Student: What is the target?

Tutor: It is a bacterial protein containing a type I restriction modification DNA specificity domain. The site lies mainly along its helical C-terminal region.

Student: These are the starting sequences.

Target: MKKGWEKQAFEDCVEHVTYTQKIQRKNFLNNGTYPIISQEDTFINGYWNNKADLFKVTTPVIIFGDHTKILKYVDFDFVLGADGVKVLQPRNFLLPKYFFYHLQIAKLESLGYARHYRLLKELDIYYPPLPEQKRIVAILDKAFENIAIAKANTEKKLLVLDELKQSLLNQAFGGEL

Binder: NMTKKELKKALKNLIKAEDSYRSAVDELYDLGIITEKQADELLKQAEKVFSDLYNEVIKEYENQ

The two are predicted to dock like this:
Amino acid sequence: MKKGWEKQAFEDCVEHVTYTQKIQRKNFLNNGTYPIISQEDTFINGYWNNKADLFKVTTPVIIFGDHTKILKYVDFDFVLGADGVKVLQPRNFLLPKYFFYHLQIAKLESLGYARHYRLLKELDIYYPPLPEQKRIVAILDKAFENIAIAKANTEKKLLVLDELKQSLLNQAFGGEL
Amino acid sequence: NMTKKELKKALKNLIKAEDSYRSAVDELYDLGIITEKQADELLKQAEKVFSDLYNEVIKEYENQ
Repeated sequence: MKKGWEKQAFEDCVEHVTYTQKIQRKNFLNNGTYPIISQEDTFINGYWNNKADLFKVTTPVIIFGDHTKILKYVDFDFVLGADGVKVLQPRNFLLPKYFFYHLQIAKLESLGYARHYRLLKELDIYYPPLPEQKRIVAILDKAFENIAIAKANTEKKLLVLDELKQSLLNQAFGGEL
Repeated sequence: NMTKKELKKALKNLIKAEDSYRSAVDELYDLGIITEKQADELLKQAEKVFSDLYNEVIKEYENQ
């Protein structure tokens, strides 16, 4: 174990979380005042208007999708989706963003529904003092931000190519085609 | 179709992303967070991933 680092079981790294009302997917609004966060890959999964259902975020939390294995770092107030959502509030010896990055090294095999969170709970969390956690997070944030920018540019290029393809098909097979 | 200007920007952003990633690997190694073997493996993977992306962008640029 690295000098000055500590080890704790995953379950000893999280606080108890009191859940607000969870909203069923069939009821998600396409637009609204408050974002719904659930387990799907898209970061915001729908919208809601009832403030009473708002989960208040005083320190950032991690959302784990039990069926999807997706991790989301959330630093704003949101409404909970009902399906497979686990809210992880790290204890005060872990920076939430450090915990978020550490959790991403979990090698979760695609097993049954409940098995994914069960595998996450088997982790040991290794951490340095908070100042070093902050430095590690800053290093990773910068690298991943630049990767995200590069990926966004690539995806934009793919959308333009799809538009060209559709124009050709319209010309070839439609009335304008 | 991306213009040559847009392709140059995409290449610039890819280069910046690779530089930042490699710098992060080196810093994590210097801090003792990863081993030399782990750093070498990460850098090798990064080289392949970014090289493939560079080749795709350069090919599109040259085909215009």

How should I read the outcomes?

Tutor: Every structure and binding effect here is computed, not measured. The binder has two helices joined by a loop, and each candidate makes replacements in the baseline, the best design so far.

Student: What does M2Y+A17S+S20Y do?

Tutor: The predicted effect is strongly negative, and no reliable pose emerges. In the baseline's first helix, A17 rests against target N146 and I147, and S20 hydrogen-bonds to N146, while M2 has no lasting contact. Serine adds polarity beside an isoleucine and tyrosine may crowd the helix, but their effects cannot be separated.

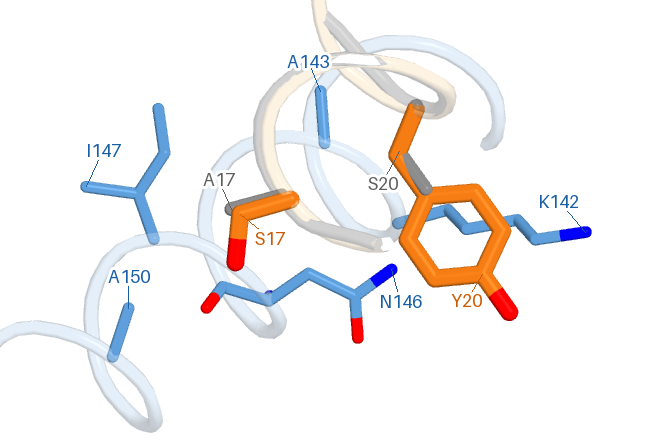
S20Y and A17S are laid onto the earlier pose near target N146 and I147, with old side chains gray, new ones orange and target residues blue. Only one of the repeated predictions is pictured each time, with dashes for its possible hydrogen bonds; a bond that most other predictions lack is treated as absent in the text.

Student: And I33V+E60K?

Tutor: This pair has a positive predicted effect and becomes the baseline. In the loop, valine keeps isoleucine's contacts with target W5 and I136 and adds A172, while binder L28 gains target I136. The smaller side chain may let this hydrophobic patch close more snugly. K60, in the second helix, loses glutamate's faint contact with the target.

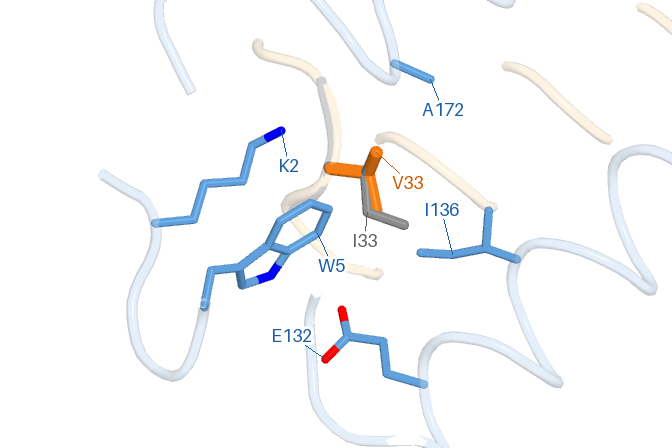
I33V is shown near target W5, I136 and A172, with the old binder laid onto the new pose.

Student: What about A46P+V49M?

Tutor: The predicted effect is very negative, leaving the binder's placement uncertain. Baseline A46 grazes target L164, and V49 lies against V160 and L164. Proline probably disrupts the second helix, though methionine's length could also matter.

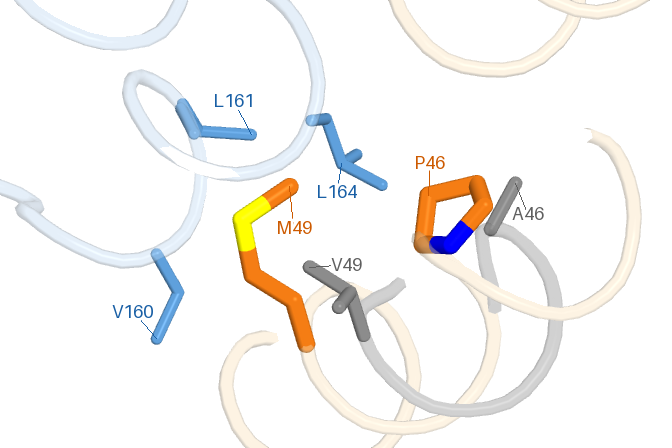
V49M and A46P are laid onto the earlier pose near target V160, L161 and L164.

Student: How does L14V+L31A fare?

Tutor: Its predicted effect is negative. Position 14 still only brushes target A150, but alanine at 31 loses leucine's light contacts with target I136 and I139. Binder L28 also leaves target I136, and binder L53 leaves target V160. Trimming these side chains seems to loosen the hydrophobic packing.

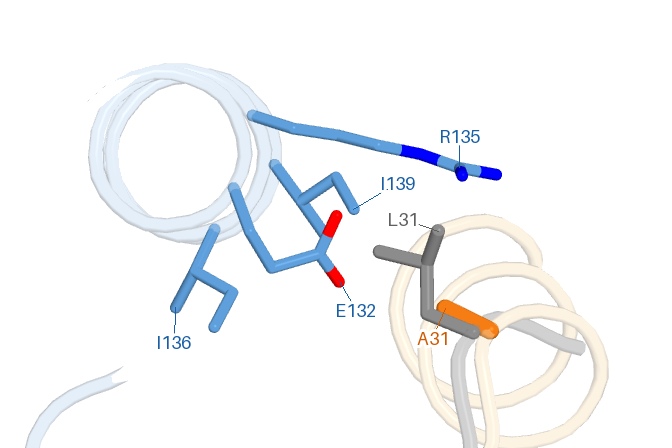
L31A is shown near target E132, R135, I136 and I139.

Student: What happens with S20A+E27K?

Tutor: The prediction is negative. Alanine still touches target N146 but lacks the hydroxyl for a hydrogen bond, and binder K16 loses that asparagine too. Position 27 stays against target I139 with its charge reversed. Either change could be responsible.

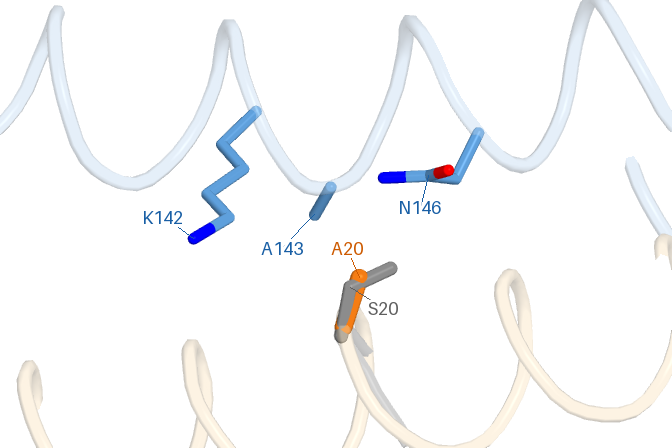
S20A is shown near target K142, A143 and N146.

Student: And A10I+L14F+E27Q?

Tutor: The predicted effect is positive, so all three join the baseline. Where L14 only skims target A150, phenylalanine packs against A150, T154 and L158. I10 lightly reaches target N153 and T154, where alanine has no stable contact, and Q27 keeps target I139. The larger hydrophobic side chains plausibly fill space along the first helix.

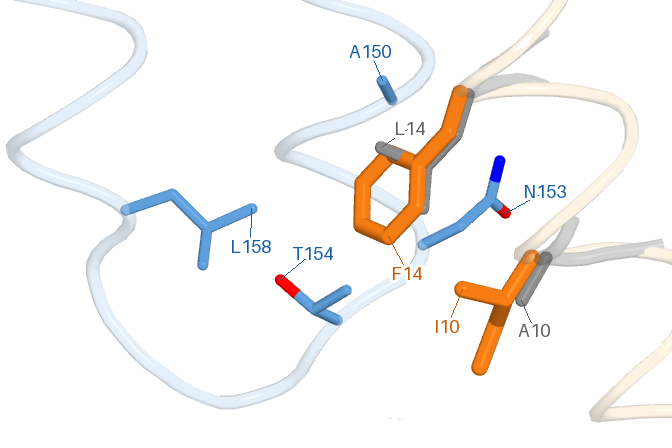
L14F and A10I are shown near target A150, N153, T154 and L158.

Student: What comes of N13G+Y21F?

Tutor: A positive effect is predicted, and this becomes the baseline. F21 keeps tyrosine's packing against target L164 and L168, without its hydrogen bond to the L164 backbone. G13 gives up asparagine's firmer contact with target A150, but binder K9 and I10 now settle against target N153, perhaps because glycine allows a closer approach. The gain comes despite binder E56 losing a salt bridge to target K156, and binder K60 now lying near that like charge.

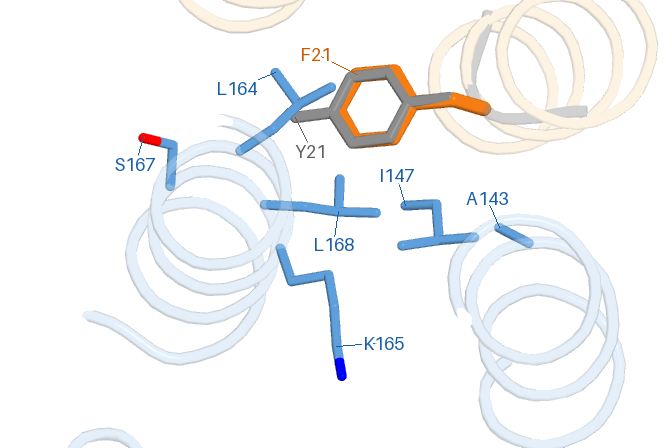
Y21F is shown near target I147, L164 and L168.

Student: What does V33T+Q38Y do?

Tutor: Its predicted effect is sharply negative, with no trustworthy pose. Threonine would bring a hydroxyl into valine's hydrophobic spot among target W5, I136 and A172. Tyrosine replaces a second-helix glutamine that hydrogen-bonds to target Q171. Both could hurt.

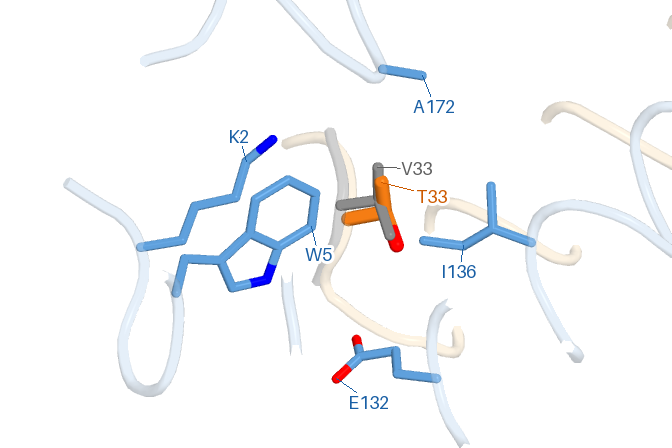
V33T is shown near target W5, I136 and A172.

Student: And V33L+L53M?

Tutor: The predicted effect is large and negative. L33 keeps valine's partners and binder G32 gains a backbone hydrogen bond to target K2, but binder L28 loses target I136. M53 retains target L161 while losing V160. Poorer shape matching is possible, though these modest shifts hardly explain so large a drop.

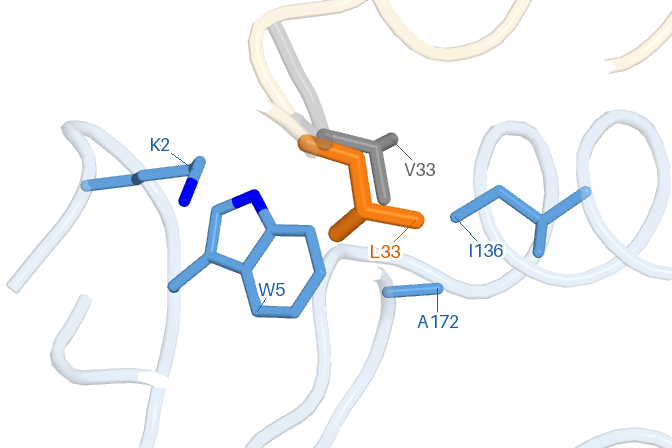
V33L is shown near target K2, W5, I136 and A172.

Student: How about I15T+S20A+K59E?

Tutor: The predicted effect is about neutral, and the baseline stays. Positions 15 and 59 have no lasting target contact before or after. A20 again loses the hydrogen bond to target N146, and binder K16 again loses its contact there. That bond therefore looks dispensable here, which casts suspicion on E27K earlier, although the backgrounds differ.

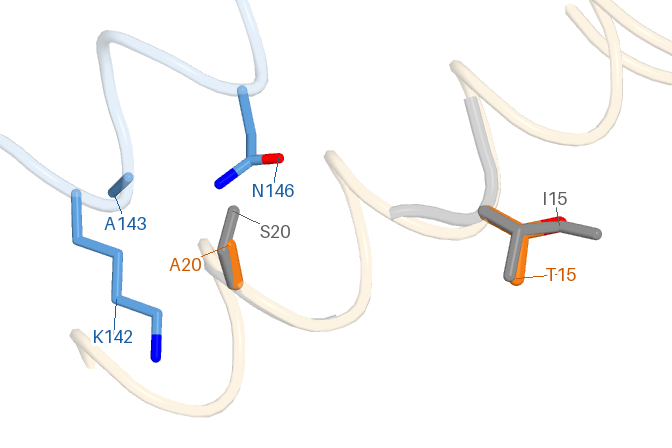
S20A and I15T are shown with target K142, A143 and N146.

Student: What happens with F21Y+V33I?

Tutor: Together these reversions have a negative predicted effect. Y21 regains its hydrogen bond to the backbone of target L164, but I33 trades target W5 for K2, and binder L28 loses target I136. Leucine at 33 comes with that same loss, suggesting that valine leaves L28 more room.

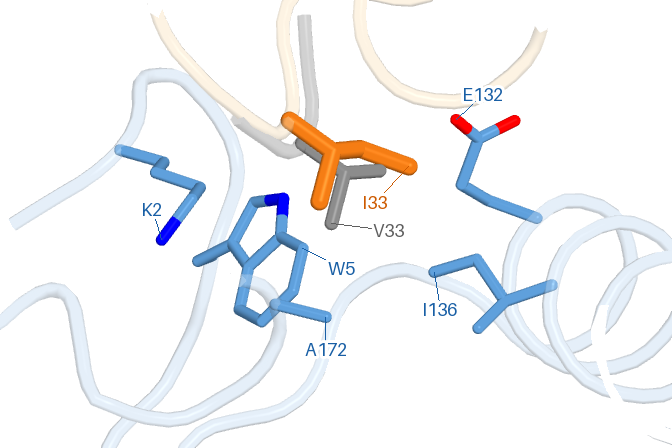
V33I is shown near target K2, W5, I136 and A172.

Student: And G13F+K16H+A24D?

Tutor: The effect is predicted to be strongly negative, and the binder cannot be placed with confidence. Baseline G13 sits close to target N146, A150 and N153, K16 touches N146, and A24 faces I139, A143 and L168. A ring at 13 may not fit, and aspartate at 24 would put charge against a hydrophobic surface.

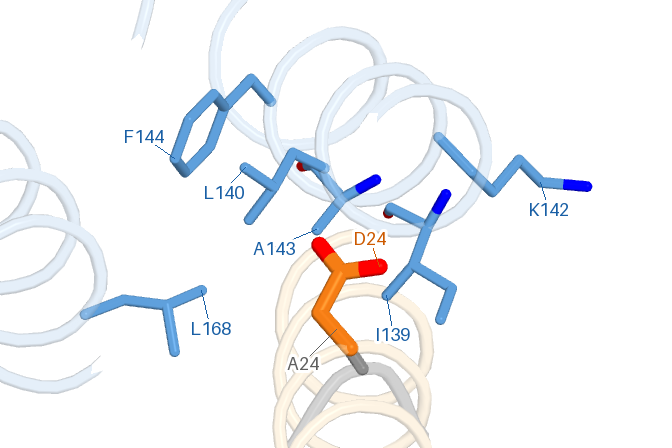
A24D is laid onto the earlier pose near target I139, A143 and L168.

Student: What about F21Y+Q38E?

Tutor: A large negative effect is predicted. Y21 moves from target L164 and L168 to I147, E38 loses glutamine's hold on target Q171, and binder A46 leaves target L164. Since tyrosine stays on both leucines in earlier designs, the new charge at 38 may be what shifts the binder.

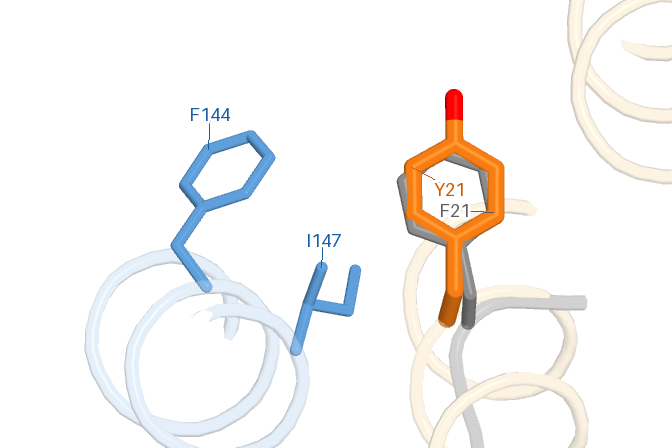
F21Y is shown near target F144 and I147, with the old binder laid onto the new pose.

Student: How does G13N+A17F+F21W fare?

Tutor: The prediction is heavily negative, with no dependable pose. Asparagine at 13 is accommodated in earlier designs, so the rings are likelier causes. Phenylalanine may overfill alanine's space against target N146 and I147, and tryptophan may be too broad beside target L164 and L168.

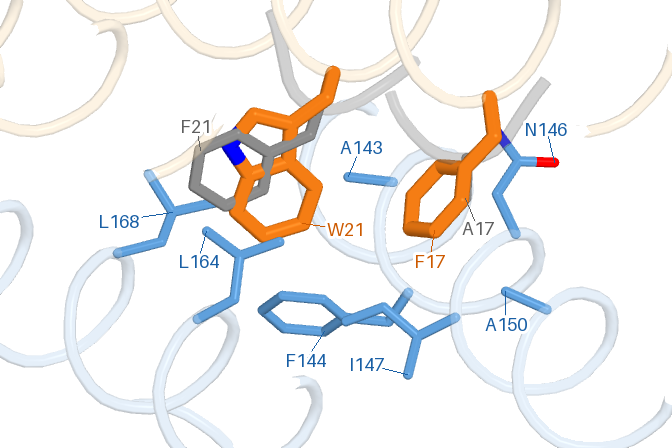
A17F and F21W are shown near target N146, I147, L164 and L168.

Student: And L28W+Q38H?

Tutor: Here the predicted effect is very negative, and the binding arrangement is unresolved. Baseline L28 nestles among target I136, I139 and L168, where tryptophan probably lacks room. Histidine may also fail to reproduce glutamine's hydrogen bond to target Q171.

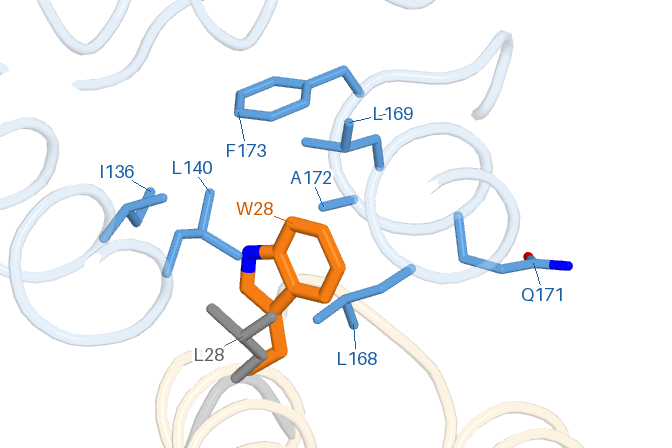
L28W is laid onto the earlier pose near target I136, L168 and A172.

Student: What does E41N+L53F do?

Tutor: It has a negative predicted effect. N41 loses a slight contact with target Q171. F53 swaps target V160 and L161 for T154 and L158, which binder F14 touches in the baseline, while F14 gains target L161. The two rings may compete for one patch.

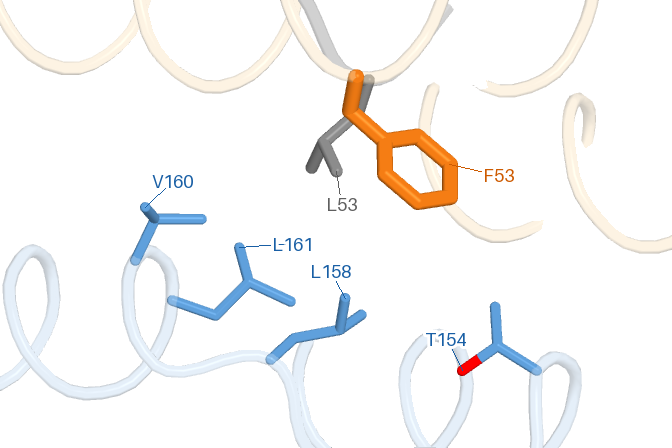
L53F is shown near target T154, L158, V160 and L161.

Student: What about A24Q+Q45E?

Tutor: The predicted effect is strongly negative, without a credible pose. Glutamine at 24 puts a long polar group where alanine faces target I139, A143 and L168. Baseline Q45 lies against target L164 and hydrogen-bonds to S167, a partly hydrophobic setting that may suit glutamate poorly.

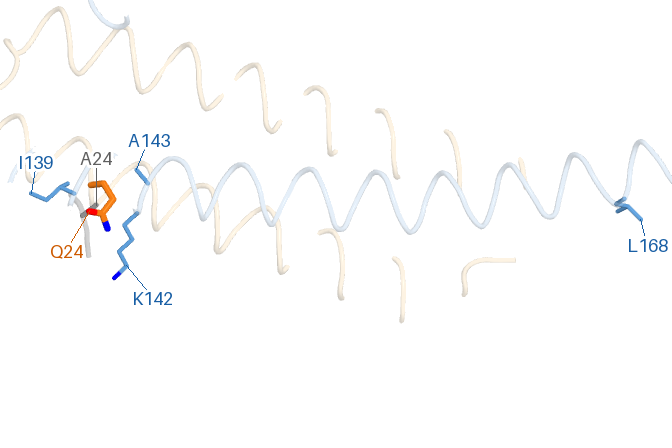
A24Q is shown near target I139, A143 and L168.

Student: Which design is best overall?

Tutor: The one carrying A10I+N13G+L14F+Y21F+E27Q+I33V+E60K. Its predicted effect relative to the start is strongly positive, and its interface is modelled with confidence.

Final binder: NMTKKELKKILKGFIKAEDSFRSAVDQLYDLGVITEKQADELLKQAEKVFSDLYNEVIKKYENQ

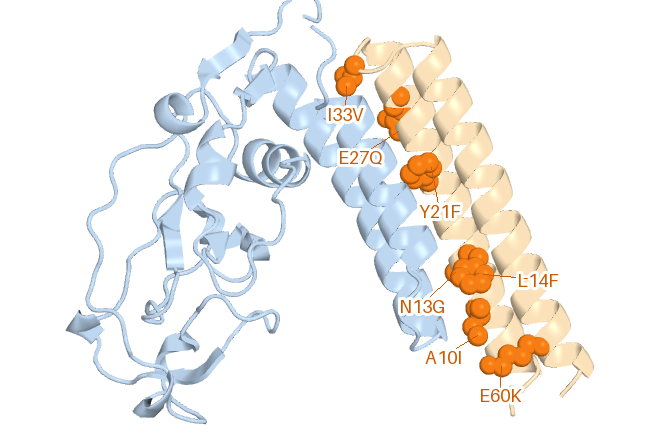
The final complex shows the target in pale blue and the binder in pale orange, with side chains that differ from the start as orange spheres.

Student: So what does this target want from a binder?

Tutor: The predictions favor closely fitted hydrophobic side chains, although every candidate combines replacements, so individual preferences remain inferences. On the first helix, they favor F14 against target A150, T154 and L158, F21 against target L164 and L168, and L28 against target I136, I139 and L168, with I10 reaching target N153. In the loop, compact V33 suits target W5, I136 and A172. On the second helix, L42, A46, V49, F50 and L53 cover the target's surface from V160 to Q171.

They also favor small residues at binder positions 13, 17 and 24, and neutral hydrogen-bonding glutamines at 38 and 45, facing target Q171 and S167. The hydrogen bond from binder S20 appears less important. They disfavor large rings in tight spaces, charged or polar groups against hydrophobic patches, trimming hydrophobic contacts, and proline within the second helix.